Mutating a minibinder against a nucleotidyltransferase-like protein

The target is a nucleotidyltransferase-like protein from Sphingobacteriaceae.

Target sequence: MNTLTHLPQKKQEQLAEIVDIICNIADPAMVILFGSHTSDKWVEDEYEERGATYSYISDYDILVVLPEGDREKENEIASKIENKTLKYKNDVSPIVHSFNYVNKGTRNGTVLLS

Starting binder sequence: SNFNIHIFPPPGKLANMSPEEQIAGFKNLLRRLEEDLAEEESPAKRAMLRRIIEFIREQLREVEEYKAAQ

The two are predicted to dock like this:
Amino acid sequence: MNTLTHLPQKKQEQLAEIVDIICNIADPAMVILFGSHTSDKWVEDEYEERGATYSYISDYDILVVLPEGDREKENEIASKIENKTLKYKNDVSPIVHSFNYVNKGTRNGTVLLS
Amino acid sequence: SNFNIHIFPPPGKLANMSPEEQIAGFKNLLRRLEEDLAEEESPAKRAMLRRIIEFIREQLREVEEYKAAQ
């Protein structure tokens, strides 16, 4: 069960929705929330300065672990998650990695490997 | 400031792996996370990545201890 009882109910519901989206896209082995929302350190400020309204909103930082994949699949899944979560005010910042990582692909661009 | 880690339990997939598969998987995951940390410039995100790495190392140790007790 979700033990994020320190968060407002609305955020708990949003995270449950986001996790459902992730599970449908990735069928993951693990989904891990980290960052400010796991503590009291998250920020969702709106303030006015010189007549303008500003907002500062912490990301949902999520690690998604696939059972198996390669860099191309990991990048594809990260992009799908980002696209499917654009409706939320909080940016969803997925890191996608794989337990069984199989990278037999070709080199890409100027940064090859790692 | 320190961040906690929260794991959402997807159904059953990790438990279906052998200890050997889990150990290899956690080692691969650690390698990839260390690469992320090496490339991350934000002090806050670096601190978060270090917490994740520490957690995954702990998971690896637990599986290694379980296997050694078999």

All structures and binding outcomes here are computed predictions, not measurements.

What does Phe55Val, in the binder's third helix, do to binding?

Result: The mutant is predicted to bind worse than the starting design. Phe55 only grazes target Ile32, and the shorter valine makes no lasting target contact, so even this marginal hydrophobic contact may be useful. The starting design stays.

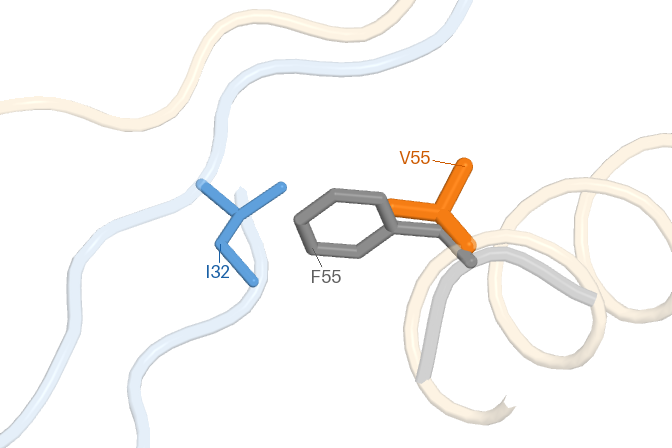
Phe55Val beside target Ile32, with the old side chain in gray, the new one in orange and the target in blue. Dashes in these pictures mark polar contacts in a single prediction; the text follows the consensus of the predictions, so the two can differ.

How does Leu33Ile, in the second helix, fare?

Result: It is expected to reduce affinity and is dropped. Both isomers rest against target His97, but binder Phe3 loses contact with target Ser36 and Lys41. Isoleucine branches closer to the backbone, which may suit this helical site less well.

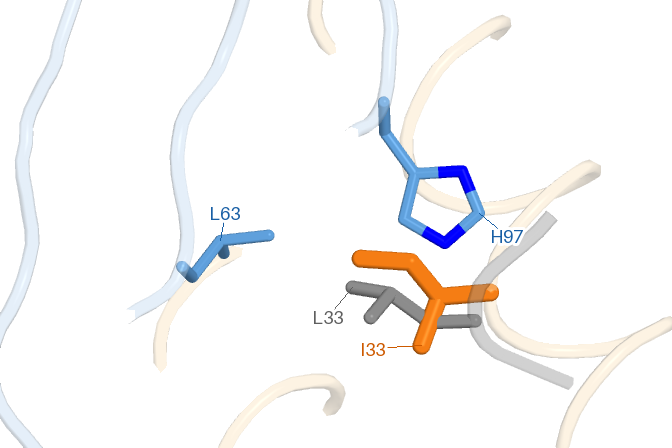
Leu33Ile with target Leu63 and His97.

What follows from Pro11Tyr, in the first helix?

Result: This mutant is predicted to bind better and becomes the best design so far, so later mutants carry Tyr11. The contacts do not explain the gain: neither residue holds a contact with the target, while binder Phe3 parts from target Lys41 and binder His6 from target Asn2.

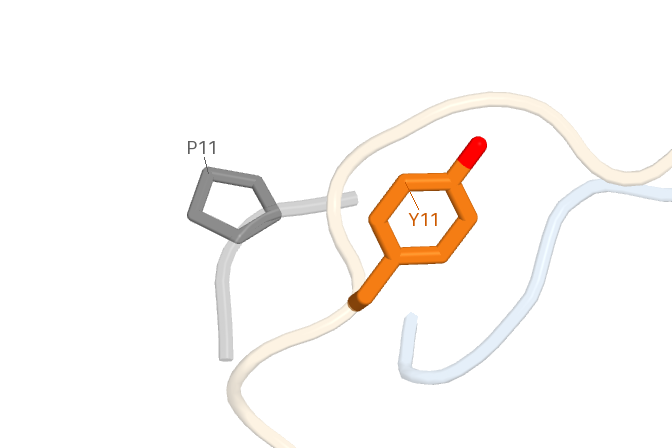
Pro11Tyr, with the old binder overlaid on the new pose and no target residue near enough to draw.

What about Pro10Leu, in the loop just before that helix?

Result: It is computed to be unfavorable, and Pro10 stays. Proline lightly brushes target Cys23 and Ala29. With leucine the binder shifts, and Leu10 settles against target Leu4, Val19, Val31 and Leu33, forming a backbone hydrogen bond with Val31. Binder Phe8 loses that same bond and its packing with Val19 and Val31, suggesting that leucine displaces a better occupant.

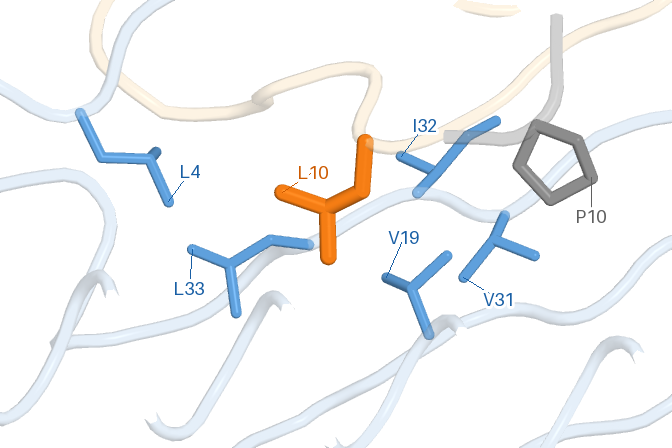
Pro10Leu with target Leu4, Val19, Val31 and Leu33, the old binder overlaid on the new pose.

How does Asn28Trp, in the second helix, affect binding?

Result: It is expected to reduce affinity and is not kept. Asn28 hydrogen-bonds to the backbone of target Phe99. Tryptophan instead lies against target Tyr101, which loses its contact with binder Arg32. The new packing apparently does not repay those losses.

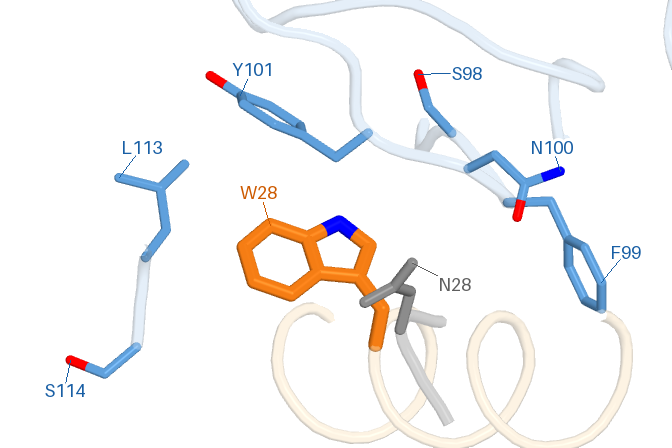
Asn28Trp with target Phe99, Asn100 and Tyr101.

What happens with Gly25Ser, also in the second helix?

Result: The mutant is predicted to bind far worse, so Gly25 stays. Glycine just skims target Phe99, whereas serine presses against it, as binder Leu29 now does too. More contact may mean crowding here, where the absence of a side chain lets the helix approach closely.

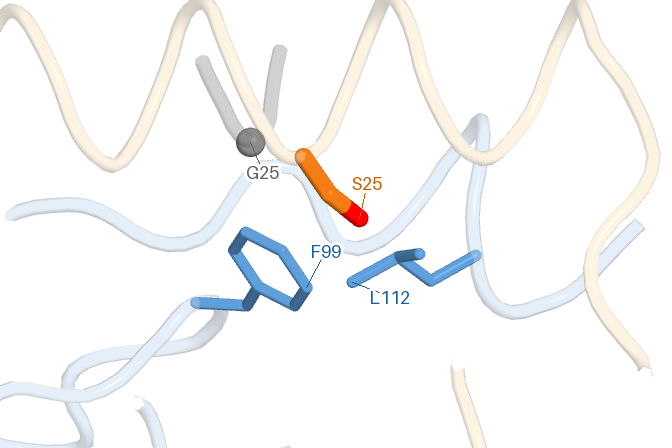
Gly25Ser with target Phe99 and Leu112.

What is the effect of Ile52Tyr, in the third helix?

Result: It is computed to be unfavorable and is dropped. Ile52 sits against target Phe34. Tyrosine keeps that contact, adds target Leu63 and Ile95, and hydrogen-bonds to the target backbone at Asp61, Ile62 and Leu63. However, the binder shifts, separating its Phe8 from target Leu33 and its Met48 from target Gly35. Accommodating the ring may cost more than it gains.

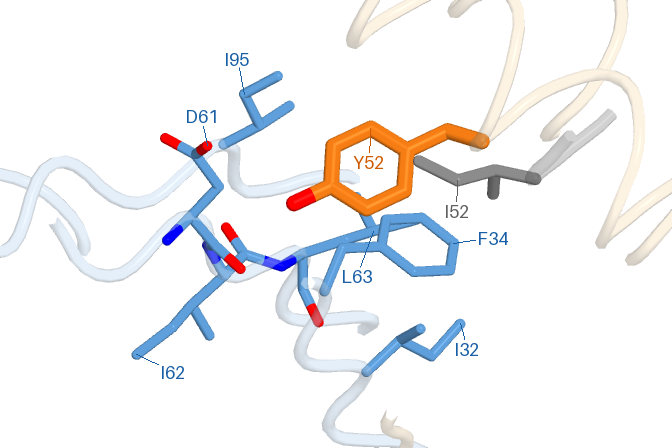
Ile52Tyr with target Phe34, Asp61, Ile62, Leu63 and Ile95.

How does Lys45Tyr, in the same helix, compare with the best design so far?

Result: Predicted affinity is about the same, and Lys45 stays. Lysine makes only glancing contact with target Asp59, while tyrosine reaches target Phe34 and Ile95. This extra hydrophobic packing brings no evident benefit.

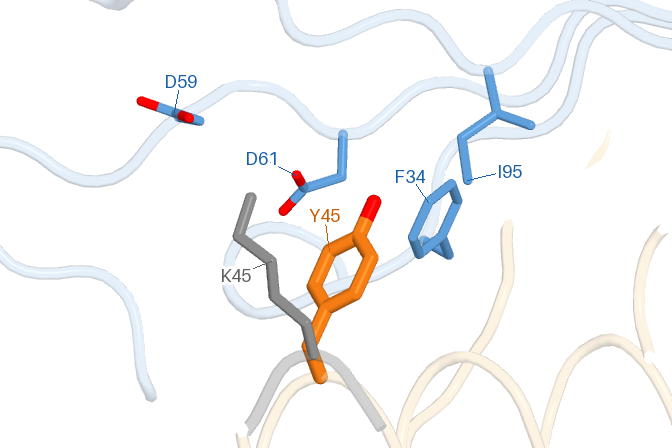
Lys45Tyr with target Phe34, Asp59, Asp61 and Ile95.

What does Phe8Ile, in the binder's N-terminal loop, do?

Result: It is expected to reduce affinity greatly and is discarded. Phe8 nestles among target Leu4, Leu15, Val19, Val31 and Leu33, with a backbone hydrogen bond to Val31. Isoleucine retains only the Val19 contact, although binder Phe26 gains one with target Met30. The hydrophobic pocket seems to need the ring's size and reach.

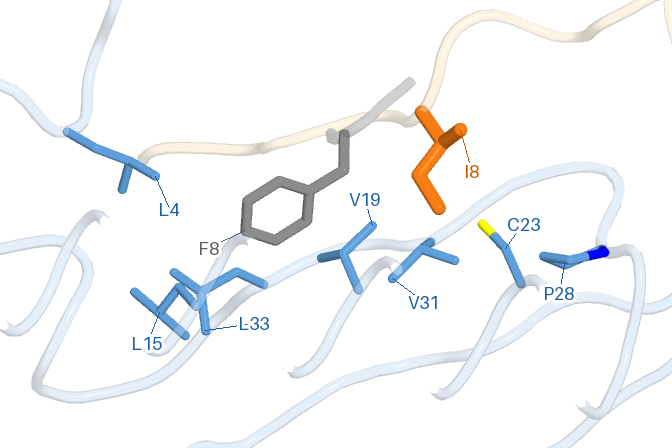
Phe8Ile with target Leu4, Leu15, Val19, Val31 and Leu33.

How does Phe26Leu, in the second helix, fare?

Result: The mutant is predicted to bind far worse, and Phe26 stays. Both residues lean on target Phe99, so the contacts alone do not explain the drop. An aromatic partner may fit that ring better.

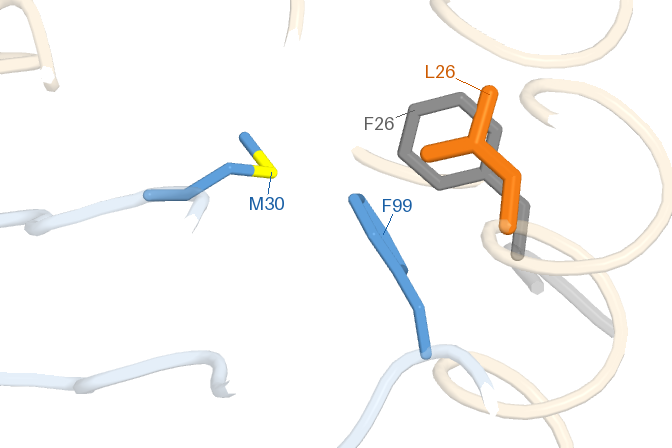
Phe26Leu with target Met30 and Phe99.

What follows from Asn28Pro, in the same helix?

Result: It is computed to be strongly unfavorable and is dropped. The hydrogen bond to the backbone of target Phe99 gives way to a faint touch. New contacts from binder Phe26, Leu29 and Arg32 do not compensate. As with tryptophan, the lost bond probably matters, and proline may also distort the helix.

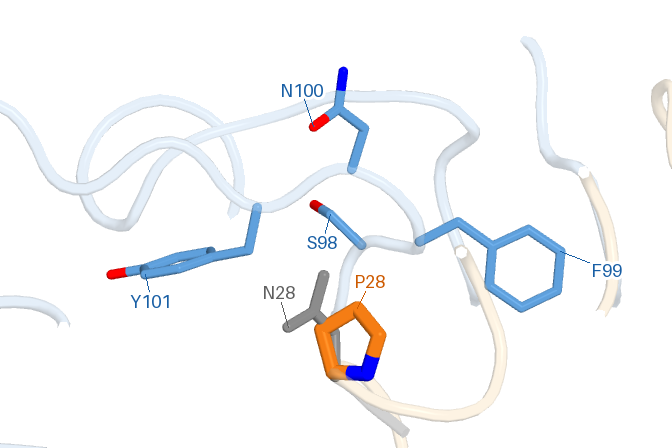
Asn28Pro with target Ser98, Phe99, Asn100 and Tyr101.

What about Gly25Tyr, one helical turn earlier?

Result: This mutant is predicted to bind far worse and is set aside. Glycine lies just within reach of target Phe99, but with tyrosine the binder cannot be placed reliably, so its contacts are unknown. Together with serine, this suggests there is little room for a side chain.

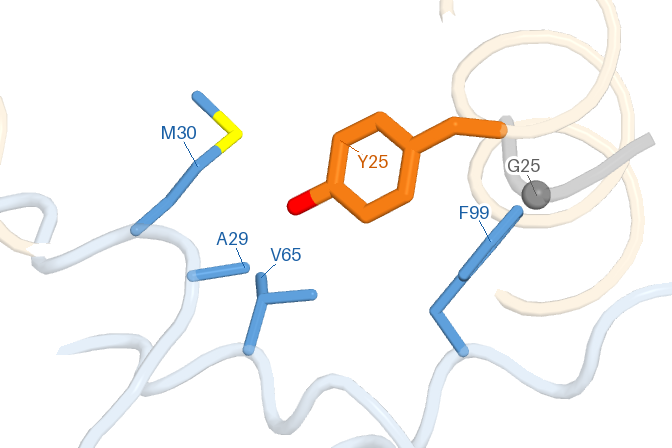
Gly25Tyr with target Ala29, Met30, Val65 and Phe99.

How does Arg31Met, in the second helix, affect binding?

Result: It is computed to be roughly neutral, and Arg31 stays. Arginine scarcely reaches target Tyr101 and methionine has no persistent target contact, consistent with a peripheral position.

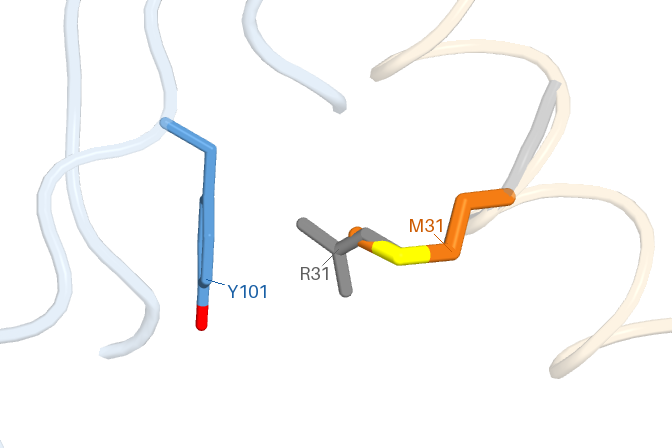
Arg31Met with target Tyr101.

What happens with Asp36Glu, further along that helix?

Result: It is expected to reduce affinity sharply and is not kept. Both acids hydrogen-bond to target His97, and binder Phe26 gains contact with target Met30, so the contacts leave the loss unexplained. The longer, more flexible glutamate may pay more to hold the same bond.

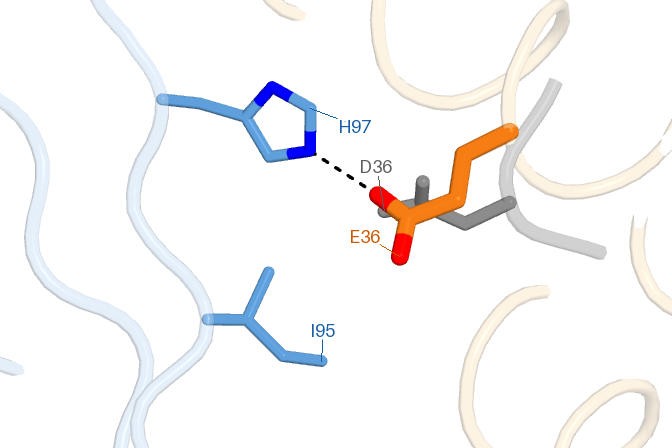
Asp36Glu with target Ile95 and His97.

What is the effect of Leu29Ala, in the middle of the second helix?

Result: The mutant is predicted to bind far worse, so Leu29 stays. Leucine fits against target Val65 and His97, while the alanine mutant yields no trustworthy binding arrangement. A methyl group probably cannot fill the space that leucine leaves.

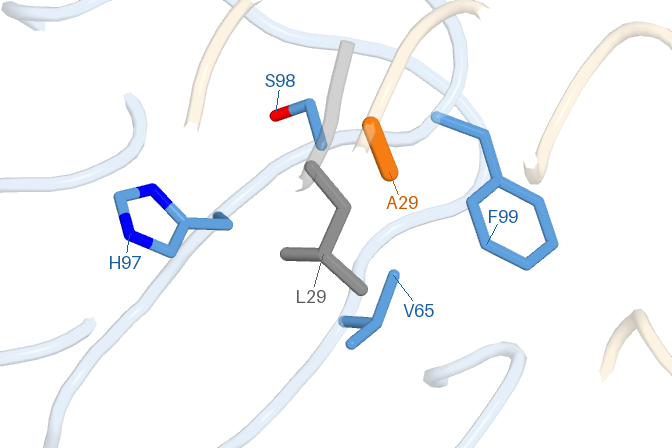
Leu29Ala with target Val65, His97, Ser98 and Phe99.

What does Leu33Glu, one turn along, do?

Result: It is computed to be highly unfavorable and is discarded. Glutamate keeps leucine's contact with target His97 and adds a hydrogen bond to it. Binder Phe26 and Leu29 gain contacts, while binder Met48 loses target Gly35. With isoleucine also predicted to be worse, leucine's shape seems to matter, and partly burying a charge may add a further penalty.

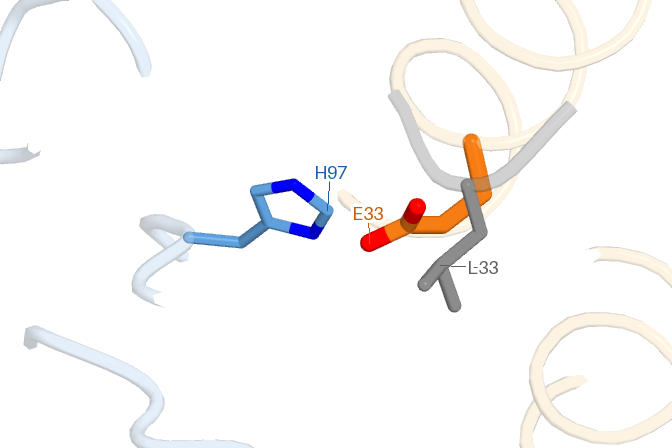
Leu33Glu with target His97.

How does Ile5Pro, in the N-terminal loop, fare?

Result: It is expected to enhance affinity and is kept. Ile5 contacts target Ile32, whereas proline rests on target Phe34. Binder Phe3 gains contact with target Thr38 and Ser39, and binder Ile7 with target Met30. Proline restricts the backbone and may hold the loop in a shape that suits this surface.

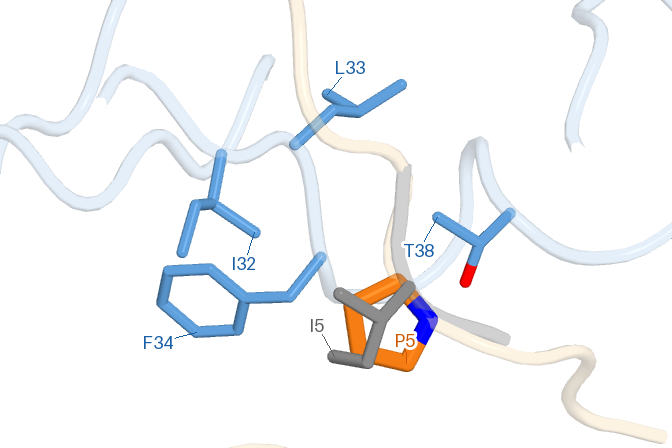
Ile5Pro with target Ile32, Leu33, Phe34 and Thr38.

The best design overall is Ile5Pro+Pro11Tyr. It is predicted to bind far better than the starting design, and its interface is modelled with confidence.

Final binder sequence: SNFNPHIFPPYGKLANMSPEEQIAGFKNLLRRLEEDLAEEESPAKRAMLRRIIEFIREQLREVEEYKAAQ

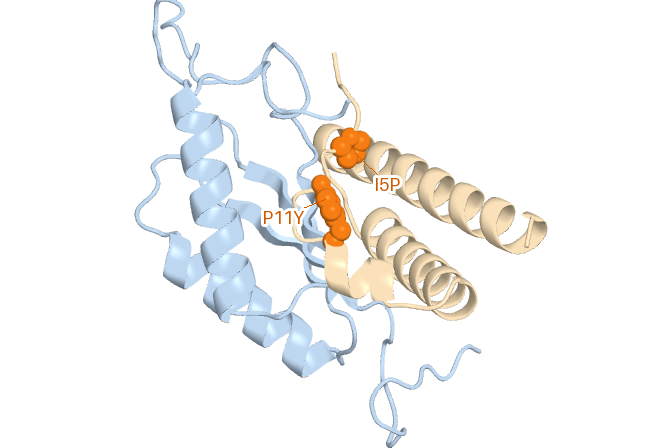
The final complex, with the target in pale blue, the binder in pale orange and the Ile5Pro+Pro11Tyr side chains as orange spheres.

The predictions favor a binder whose N-terminal loop pairs with the target backbone, with Phe3, His6 and Phe8 hydrogen-bonding to target Thr38, Leu33 and Val31, respectively. They prefer a large aromatic ring at binder position 8 to fill the hydrophobic pocket, proline at 5 against target Phe34, and tyrosine at 11 for reasons the contacts do not reveal.

On the binder's second helix, they favor a close fit around target Phe99 and His97: glycine at 25, an aromatic ring at 26, asparagine's hydrogen bond at 28, leucines at 29 and 33, and a short acid at 36. Binder Lys13 and Arg32 form salt bridges with target Asp27 and Glu74, respectively, though no mutant tests them. On the third helix, hydrophobic Ile52 and Phe55 are favored against target Phe34 and Ile32.

The predictions argue against shrinking these hydrophobic anchors, displacing binder Phe8, enlarging positions 25, 36 or 52, and placing proline at 28 or an acid at 33. Added contacts alone are no assurance of better predicted binding, especially when they come at the expense of existing ones.